Q: A lysine at the tip of a target helix, hemmed in by binder leucines and a tyrosine, marks this site. The target is a CopG family ribbon-helix-helix protein from Streptomycetaceae.

Target: MTQHAEPTGAQGETGVKDFTRLSVNINDDTAEALKRLKSAKGISITEAVRRAVALYDLVDRETGDTGKLQIVDDGNVREILLLG

Starting minibinder: SRTLTITLKGKSKSVDSNGRVTLTRTADVRVVDKNGNVKDYEASGTLTYDDDGDDGDEVEFTFSYEPLNEESEDDKWIIQLIEQLMFVLLLLQ

The predicted pose of the binder on its target:
């Protein structure tokens, strides 16, 4: 594996970071979405997955059962629901 | 449980002579917690990528925010959430 995740310039020279490898099967719709993000804007599959999971987790934790996420654009309000 | 309201403001797109695209988005963010406490932020994000779509081109994302209220340590999760939202909003632009 030639991935170079440079240590963050750490004083800890033992600071080789271990990453958790993820291997999952994904459906065709998900594969196409990742392919579009890569070809359109150059987002790596790793970055896209990391961002999507982080967003889902944070929204799920913070809005819970009764909270909500709203996007207001030009006076139009849309409610975004990730779990309901 | 909390209510987050993101009010989208300015957006821009520019392309340089090499085909690098820069997208910028600003937003006002209001968070209301279960007790009715309100925290407001101004947020800005910039996404830069190569319109050519070649493999190996790097995507850059920059995020900044300004709290309009006094910050506390409990606000770190809010900032992380706002950052991720700005990134996704730029991808959808």
């Amino acid at each position: 594996m030639t991935q170079h995740a440079e240590p963050t310039g750490a004083q800890g020279e033992t600071g080789v970071k271990d990453f958790t490898r993820l291997s999952v099967n994904i459906n065709d719709d998900t594969a196409e979405a990742l392919k579009r993000l890569k070809s359109a804007k150059g987002i790596s599959i790793t970055e896209a997955v990391r961002r999507a999971v982080a967003l889902y987790d944070l929204v799920d934790r913070e809005t819970g059962d009764t909270g909500k996420l709203q996007i207001v654009d030009d006076g139009n309000v849309r409610e975004i629901l990730l779990l309901g | 449980s909390r209510t987050l309201t993101i009010t989208l403001k300015g957006k821009s797109k520019s392309v340089d002579s090499n085909g690098r695209v820069t997208l910028t988005r600003t937003a006002d963010v209001r968070v209301v917690d279960k007790n009715g406490n309100v925290k407001d932020y101004e947020a800005s994000g910039t996404l830069t990528y190569d319109d050519d779509g070649d493999d190996g081109d790097e995507v850059e994302f920059t995020f900044s925010y300004e709290p309009l209220n006094e910050e506390s340590e409990d606000d770190k999760w809010i900032i992380q959430l706002i950052e991720q939202l700005m990134f996704v909003l730029l991808l959808l632009q």

How do they meet?

A: The binder's first strand pairs with target K68 to V72, while its helix lies against target K41, R51, L55 and E62. Every structure and outcome here reflects a computed view of the interface, not a laboratory measurement.

Q: Take binder edits L to Q at position 47 and Q to D at position 84. L47 rests on target K41; Q84 hydrogen-bonds to target R51 and touches L55.

A: The pair is predicted to be deleterious. No reliable placement emerges, so the cause is unclear.

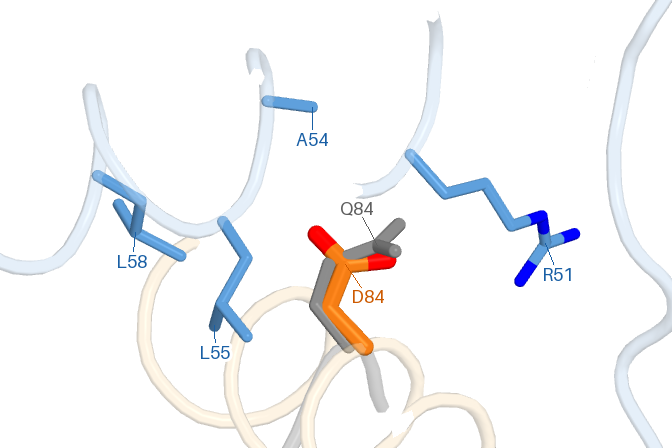
Q to D at position 84, with the old side chain gray, the new one orange, and target R51, A54, L55 and L58 blue. These views use one predicted model apiece and draw its polar contacts as dashes; the text counts only contacts that most of the models share.

Q: What about L to N at position 8, G to R at position 53 and F to Q at position 87? L8 touches target I71 and D73 and pairs with V72, G53 grazes target S39, and F87 meets target R51.

A: This mutant is expected to be a weaker binder than the start. Its placement is uncertain, perhaps because two hydrophobic side chains become polar.

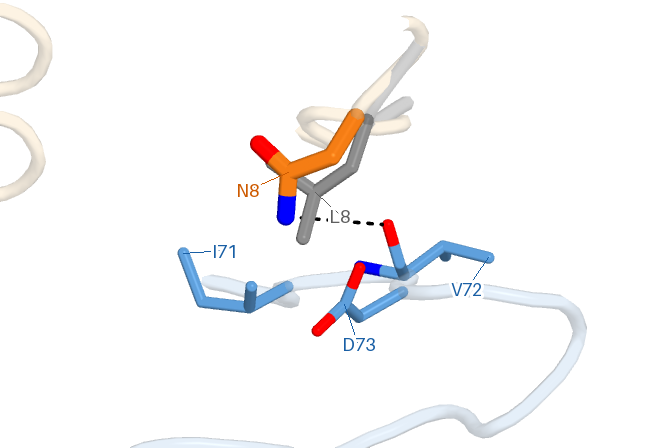
L to N at position 8, beside target I71, V72 and D73.

Q: And R to K at position 2, T to S at position 46 and W to F at position 77? R2 makes backbone bonds to target E62 and K68 and a salt bridge with E62. T46 has no lasting contact, and W77 leans on target E62.

A: Together they are predicted to be highly beneficial, and all carry forward into the running best. K2 preserves the arginine's interactions, S46 stays uninvolved, and F77 meets target L58 and R61. Binder F87 also reaches target I43. The smaller ring may fit better, though this mutant cannot apportion credit.

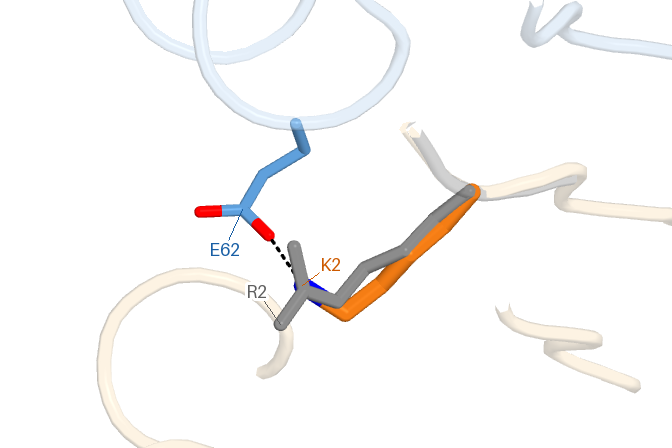
R to K at position 2, beside target E62.

Q: Consider L to G at position 8 alone, where leucine lies along target I71, V72 and D73.

A: That is predicted to be severely damaging, leaving no dependable pose. Glycine removes side-chain packing and probably loosens the pairing strand.

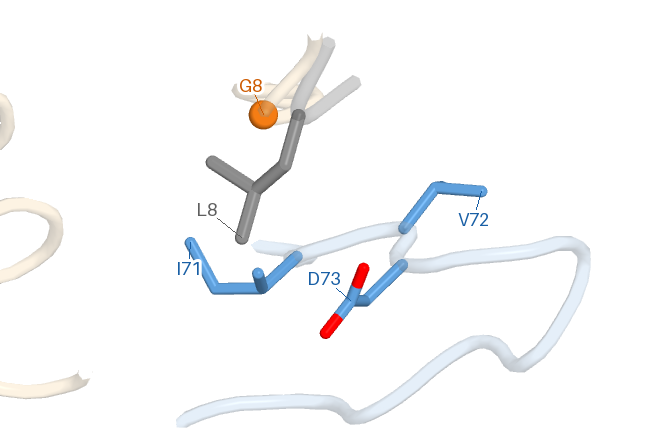
L to G at position 8, overlaid on the earlier pose near target I71, V72 and D73.

Q: Binder Q80 touches target L58. How does Q to K at position 80 fare?

A: A weaker binder is expected. Lysine still touches L58, so the contacts don't explain the decline.

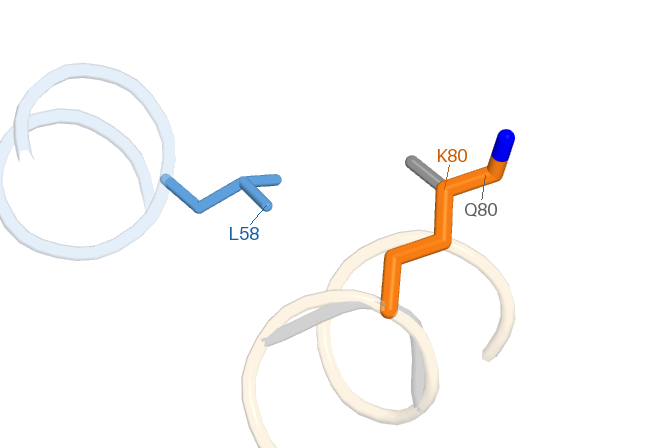
Q to K at position 80, beside target L58.

Q: What of I to L at position 6? I6 bonds to the backbone of target Q70 and V72 and contacts I71.

A: The edit is predicted to be neutral and is not kept. Those interactions persist, as suits a similar hydrophobic residue, while binder T5 and L23 gain packing against target Q70 and K41, respectively.

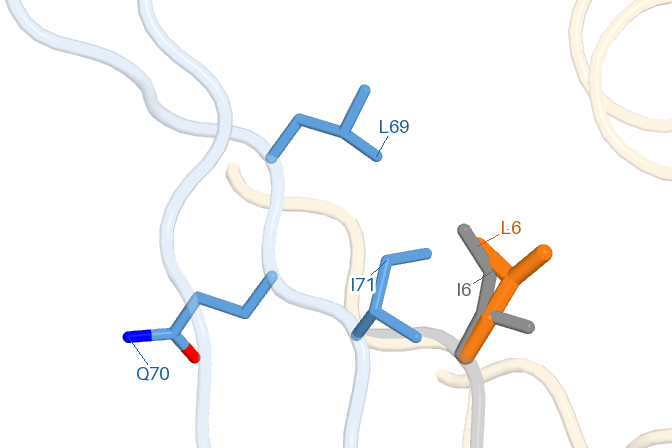
I to L at position 6, with target L69, Q70 and I71.

Q: Take L to R at position 4, L to V at position 85 and F to L at position 87. L4 pairs with target K68 and Q70, L85 contacts target L55 and L69, and F87 meets target I43 and R51.

A: This combination is predicted to be strongly deleterious. No convincing complex forms; added charge on the strand or reduced helix packing could be responsible.

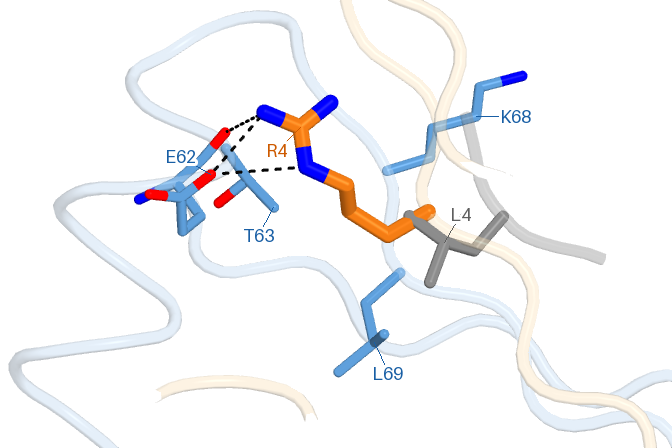
L to R at position 4, among target E62, T63, K68 and L69.

Q: What does F to W at position 77 do alone? F77 sits against target L58 and R61.

A: It is expected to give a much weaker binder, without a settled pose. The larger ring probably fits poorly, suggesting that its removal contributed to the earlier gain.

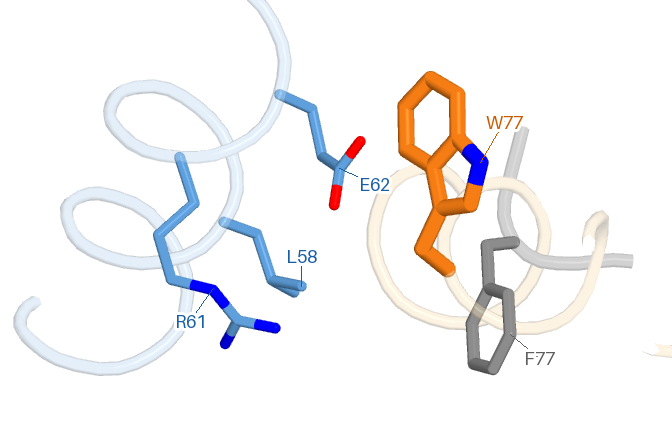
F to W at position 77, near target L58, R61 and E62.

Q: And L to E at position 23 with F to N at position 77? L23 only brushes target K41, and F77 contacts target L58 and R61.

A: The pair is predicted to be advantageous, and both join the running best. E23 forms a salt bridge with target K41, N77 touches target L58 and E62, and binder L90 gains a backbone hydrogen bond to K41. Some packing on target L37, I43 and L55 disappears. Charge pairing plausibly compensates, but neither edit is isolated.

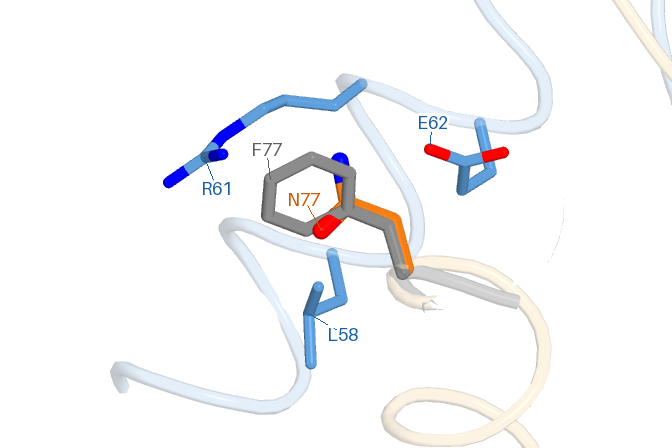
F to N at position 77, near target L58, R61 and E62.

Q: Binder G53, in a loop, now skims target G42. What about G to I at position 53?

A: The prediction is that it is very damaging, with no trustworthy placement. The loop may need glycine's small size or backbone freedom.

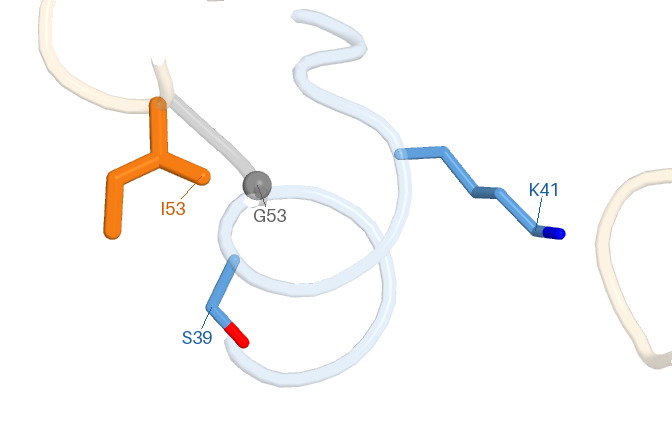
G to I at position 53, beside target S39 and K41.

Q: Consider G to D at position 53, G to D at position 56 and Q to A at position 84. G53 skims target G42, G56 lacks a stable partner, and Q84 hydrogen-bonds to target R51.

A: A far weaker binder is expected. D53 finds no steady contact, although D56 touches target G42 and forms a salt bridge with K38. A84 meets target L55 without bonding to R51, and binder L91 regains target L37. Losing the hydrogen bond or loop flexibility may outweigh the additions.

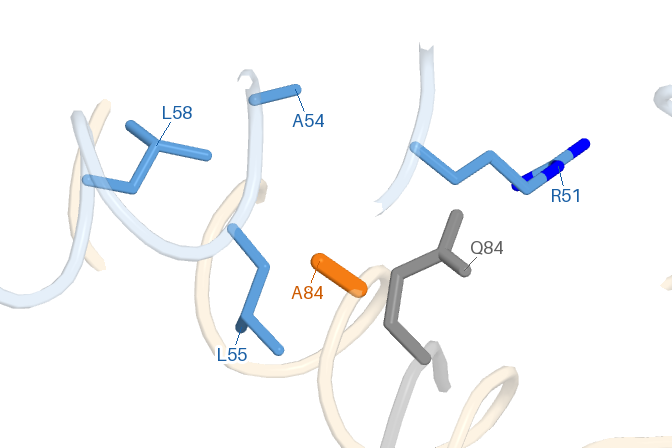
Q to A at position 84, with target R51, A54, L55 and L58.

Q: How about L to I at position 4 and F to Y at position 61? L4 pairs with target K68 and Q70; F61 hardly reaches target R51.

A: They are predicted to be tolerated, with no clear gain, and are not retained. I4 keeps the pairing and adds target L69, Y61 meets target T8, and the binder helix regains packing on target L37 and L55. Extra contacts need not improve a design.

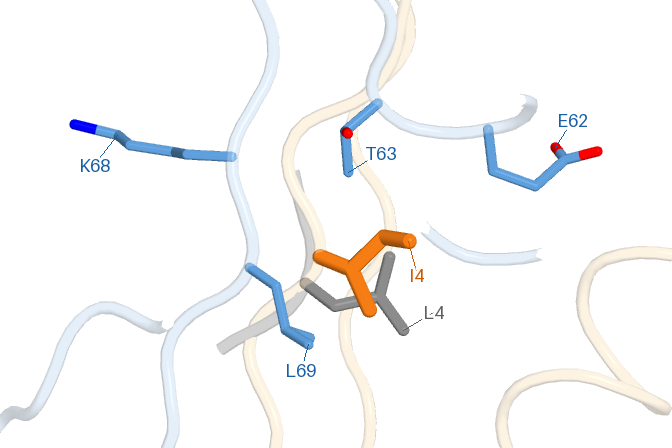
L to I at position 4, among target E62, T63, K68 and L69.

Q: Take T to W at position 3, L to K at position 47 and L to F at position 81. T3 touches target K68, L47 grazes target K41, and L81 nestles among target L58, V59 and E62.

A: These are predicted to be highly deleterious, and the pose becomes uncertain. Crowding by the rings or repulsion from target K41 could explain it.

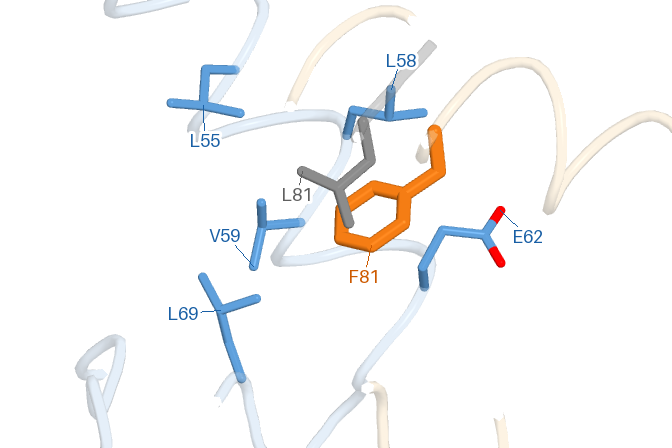
L to F at position 81, among target L55, L58, V59, E62 and L69.

Q: Binder V59 rests on target G42 and I43. What follows from V to S at position 59?

A: This mutant is expected to be a stronger binder and becomes the running best. S59 hydrogen-bonds to the backbone of target G42 through both its backbone and its hydroxyl, and binder E58 bonds to target S44. These bonds seem to outweigh lost strand packing on target I71 and binder R25 trading a salt bridge with target D73 for proximity to the like-charged K41.

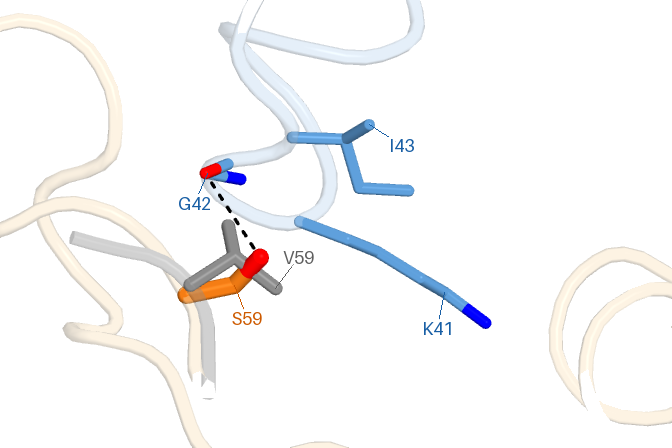
V to S at position 59, with the old binder overlaid on the new pose near target K41, G42 and I43.

Q: And E to K at position 66, E to R at position 83 and L to P at position 89? E66 hydrogen-bonds to target T2, E83 forms a salt bridge with target R51, and L89 touches target I71.

A: The set is predicted to be severely damaging. None of the replacements holds a contact, and binder E58 loses target S44. Arginine may repel R51, and proline may distort the helix.

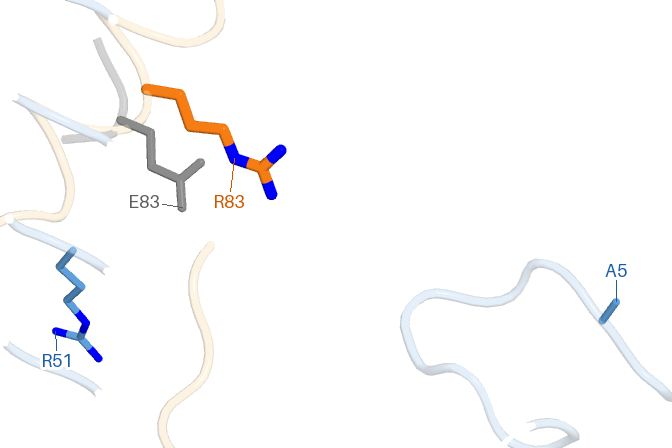
E to R at position 83, near target A5 and R51.

Q: What about E to D at position 23, D to A at position 54 and L to K at position 85? E23 pairs its charge with target K41, D54 hydrogen-bonds to target S39, and L85 contacts target L55 and L69.

A: The expectation is a much weaker binder, with no reliable pose. Burying lysine between leucines is a plausible cause, though the other edits may also cost polar bonds.

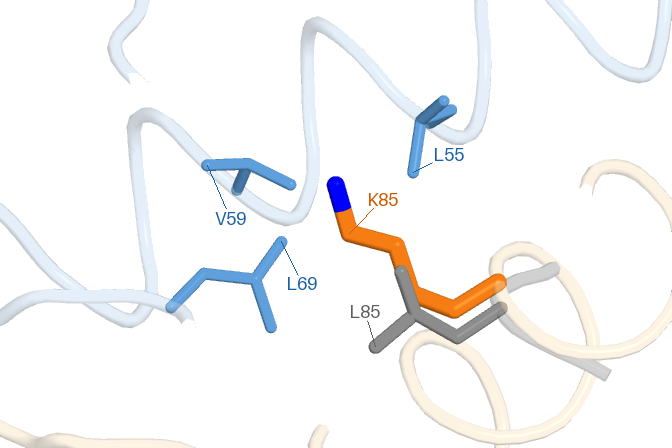
L to K at position 85, overlaid on the earlier pose near target L55, V59 and L69.

Q: Binder N77 touches target L58 and E62. How does N to L at position 77 compare?

A: It is predicted to be neutral, so asparagine stays. Leucine keeps both contacts and adds target R61, suggesting that polarity matters little here.

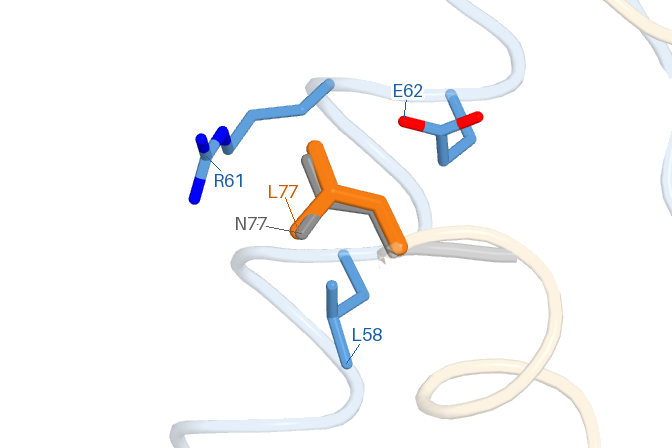
N to L at position 77, near target L58, R61 and E62.

Q: Consider L to I at position 8, S to V at position 59 and N to W at position 77. L8 pairs with target V72 and touches D73, S59 bonds to target G42, and N77 meets target L58 and E62.

A: Together they are predicted to be strongly deleterious. I8 keeps its contacts, but V59 loses the hydrogen bonds and W77 touches only E62. Despite some new contacts elsewhere, binder S1 and K2 lose hydrogen bonds to target T66 and E62, respectively. The earlier single edits point to valine and tryptophan as likely causes.

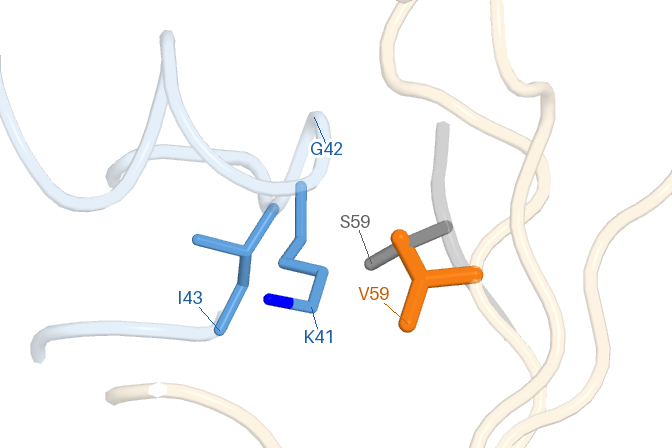
S to V at position 59, beside target K41, G42 and I43.

Q: Which design comes out best overall?

A: It carries R to K at position 2, L to E at position 23, T to S at position 46, V to S at position 59 and W to N at position 77. Its interface is confidently modelled, and it is expected to be a far stronger binder than the start.

Final sequence: SKTLTITLKGKSKSVDSNGRVTETRTADVRVVDKNGNVKDYEASGSLTYDDDGDDGDESEFTFSYEPLNEESEDDKNIIQLIEQLMFVLLLLQ

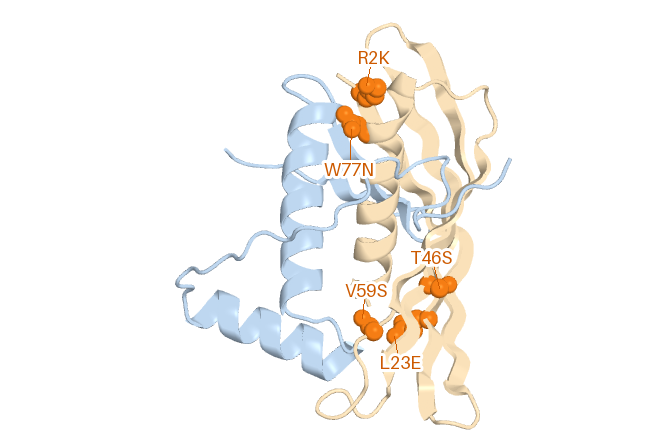
The whole final complex, with the target pale blue, the binder pale orange and side chains that differ from the start as orange spheres.

Q: What does this target want from a binder?

A: The predictions favor a first strand paired with target K68 to V72, with leucine or isoleucine at binder positions 4 and 6 and leucine at 8. On the binder helix, they favor keeping L81 and L85 against the hydrophobic patch around target L55 and L58, and E83, Q84 and F87 around target R51, although that evidence comes from combined edits. Serine at 59 suits the backbone of target G42, and glutamate at 23 plausibly complements target K41. Binder position 77 accepts asparagine, leucine or phenylalanine. The clearest things to avoid in the binder are tryptophan at 77, glycine at 8, isoleucine in place of G53 and, less severely, lysine at 80.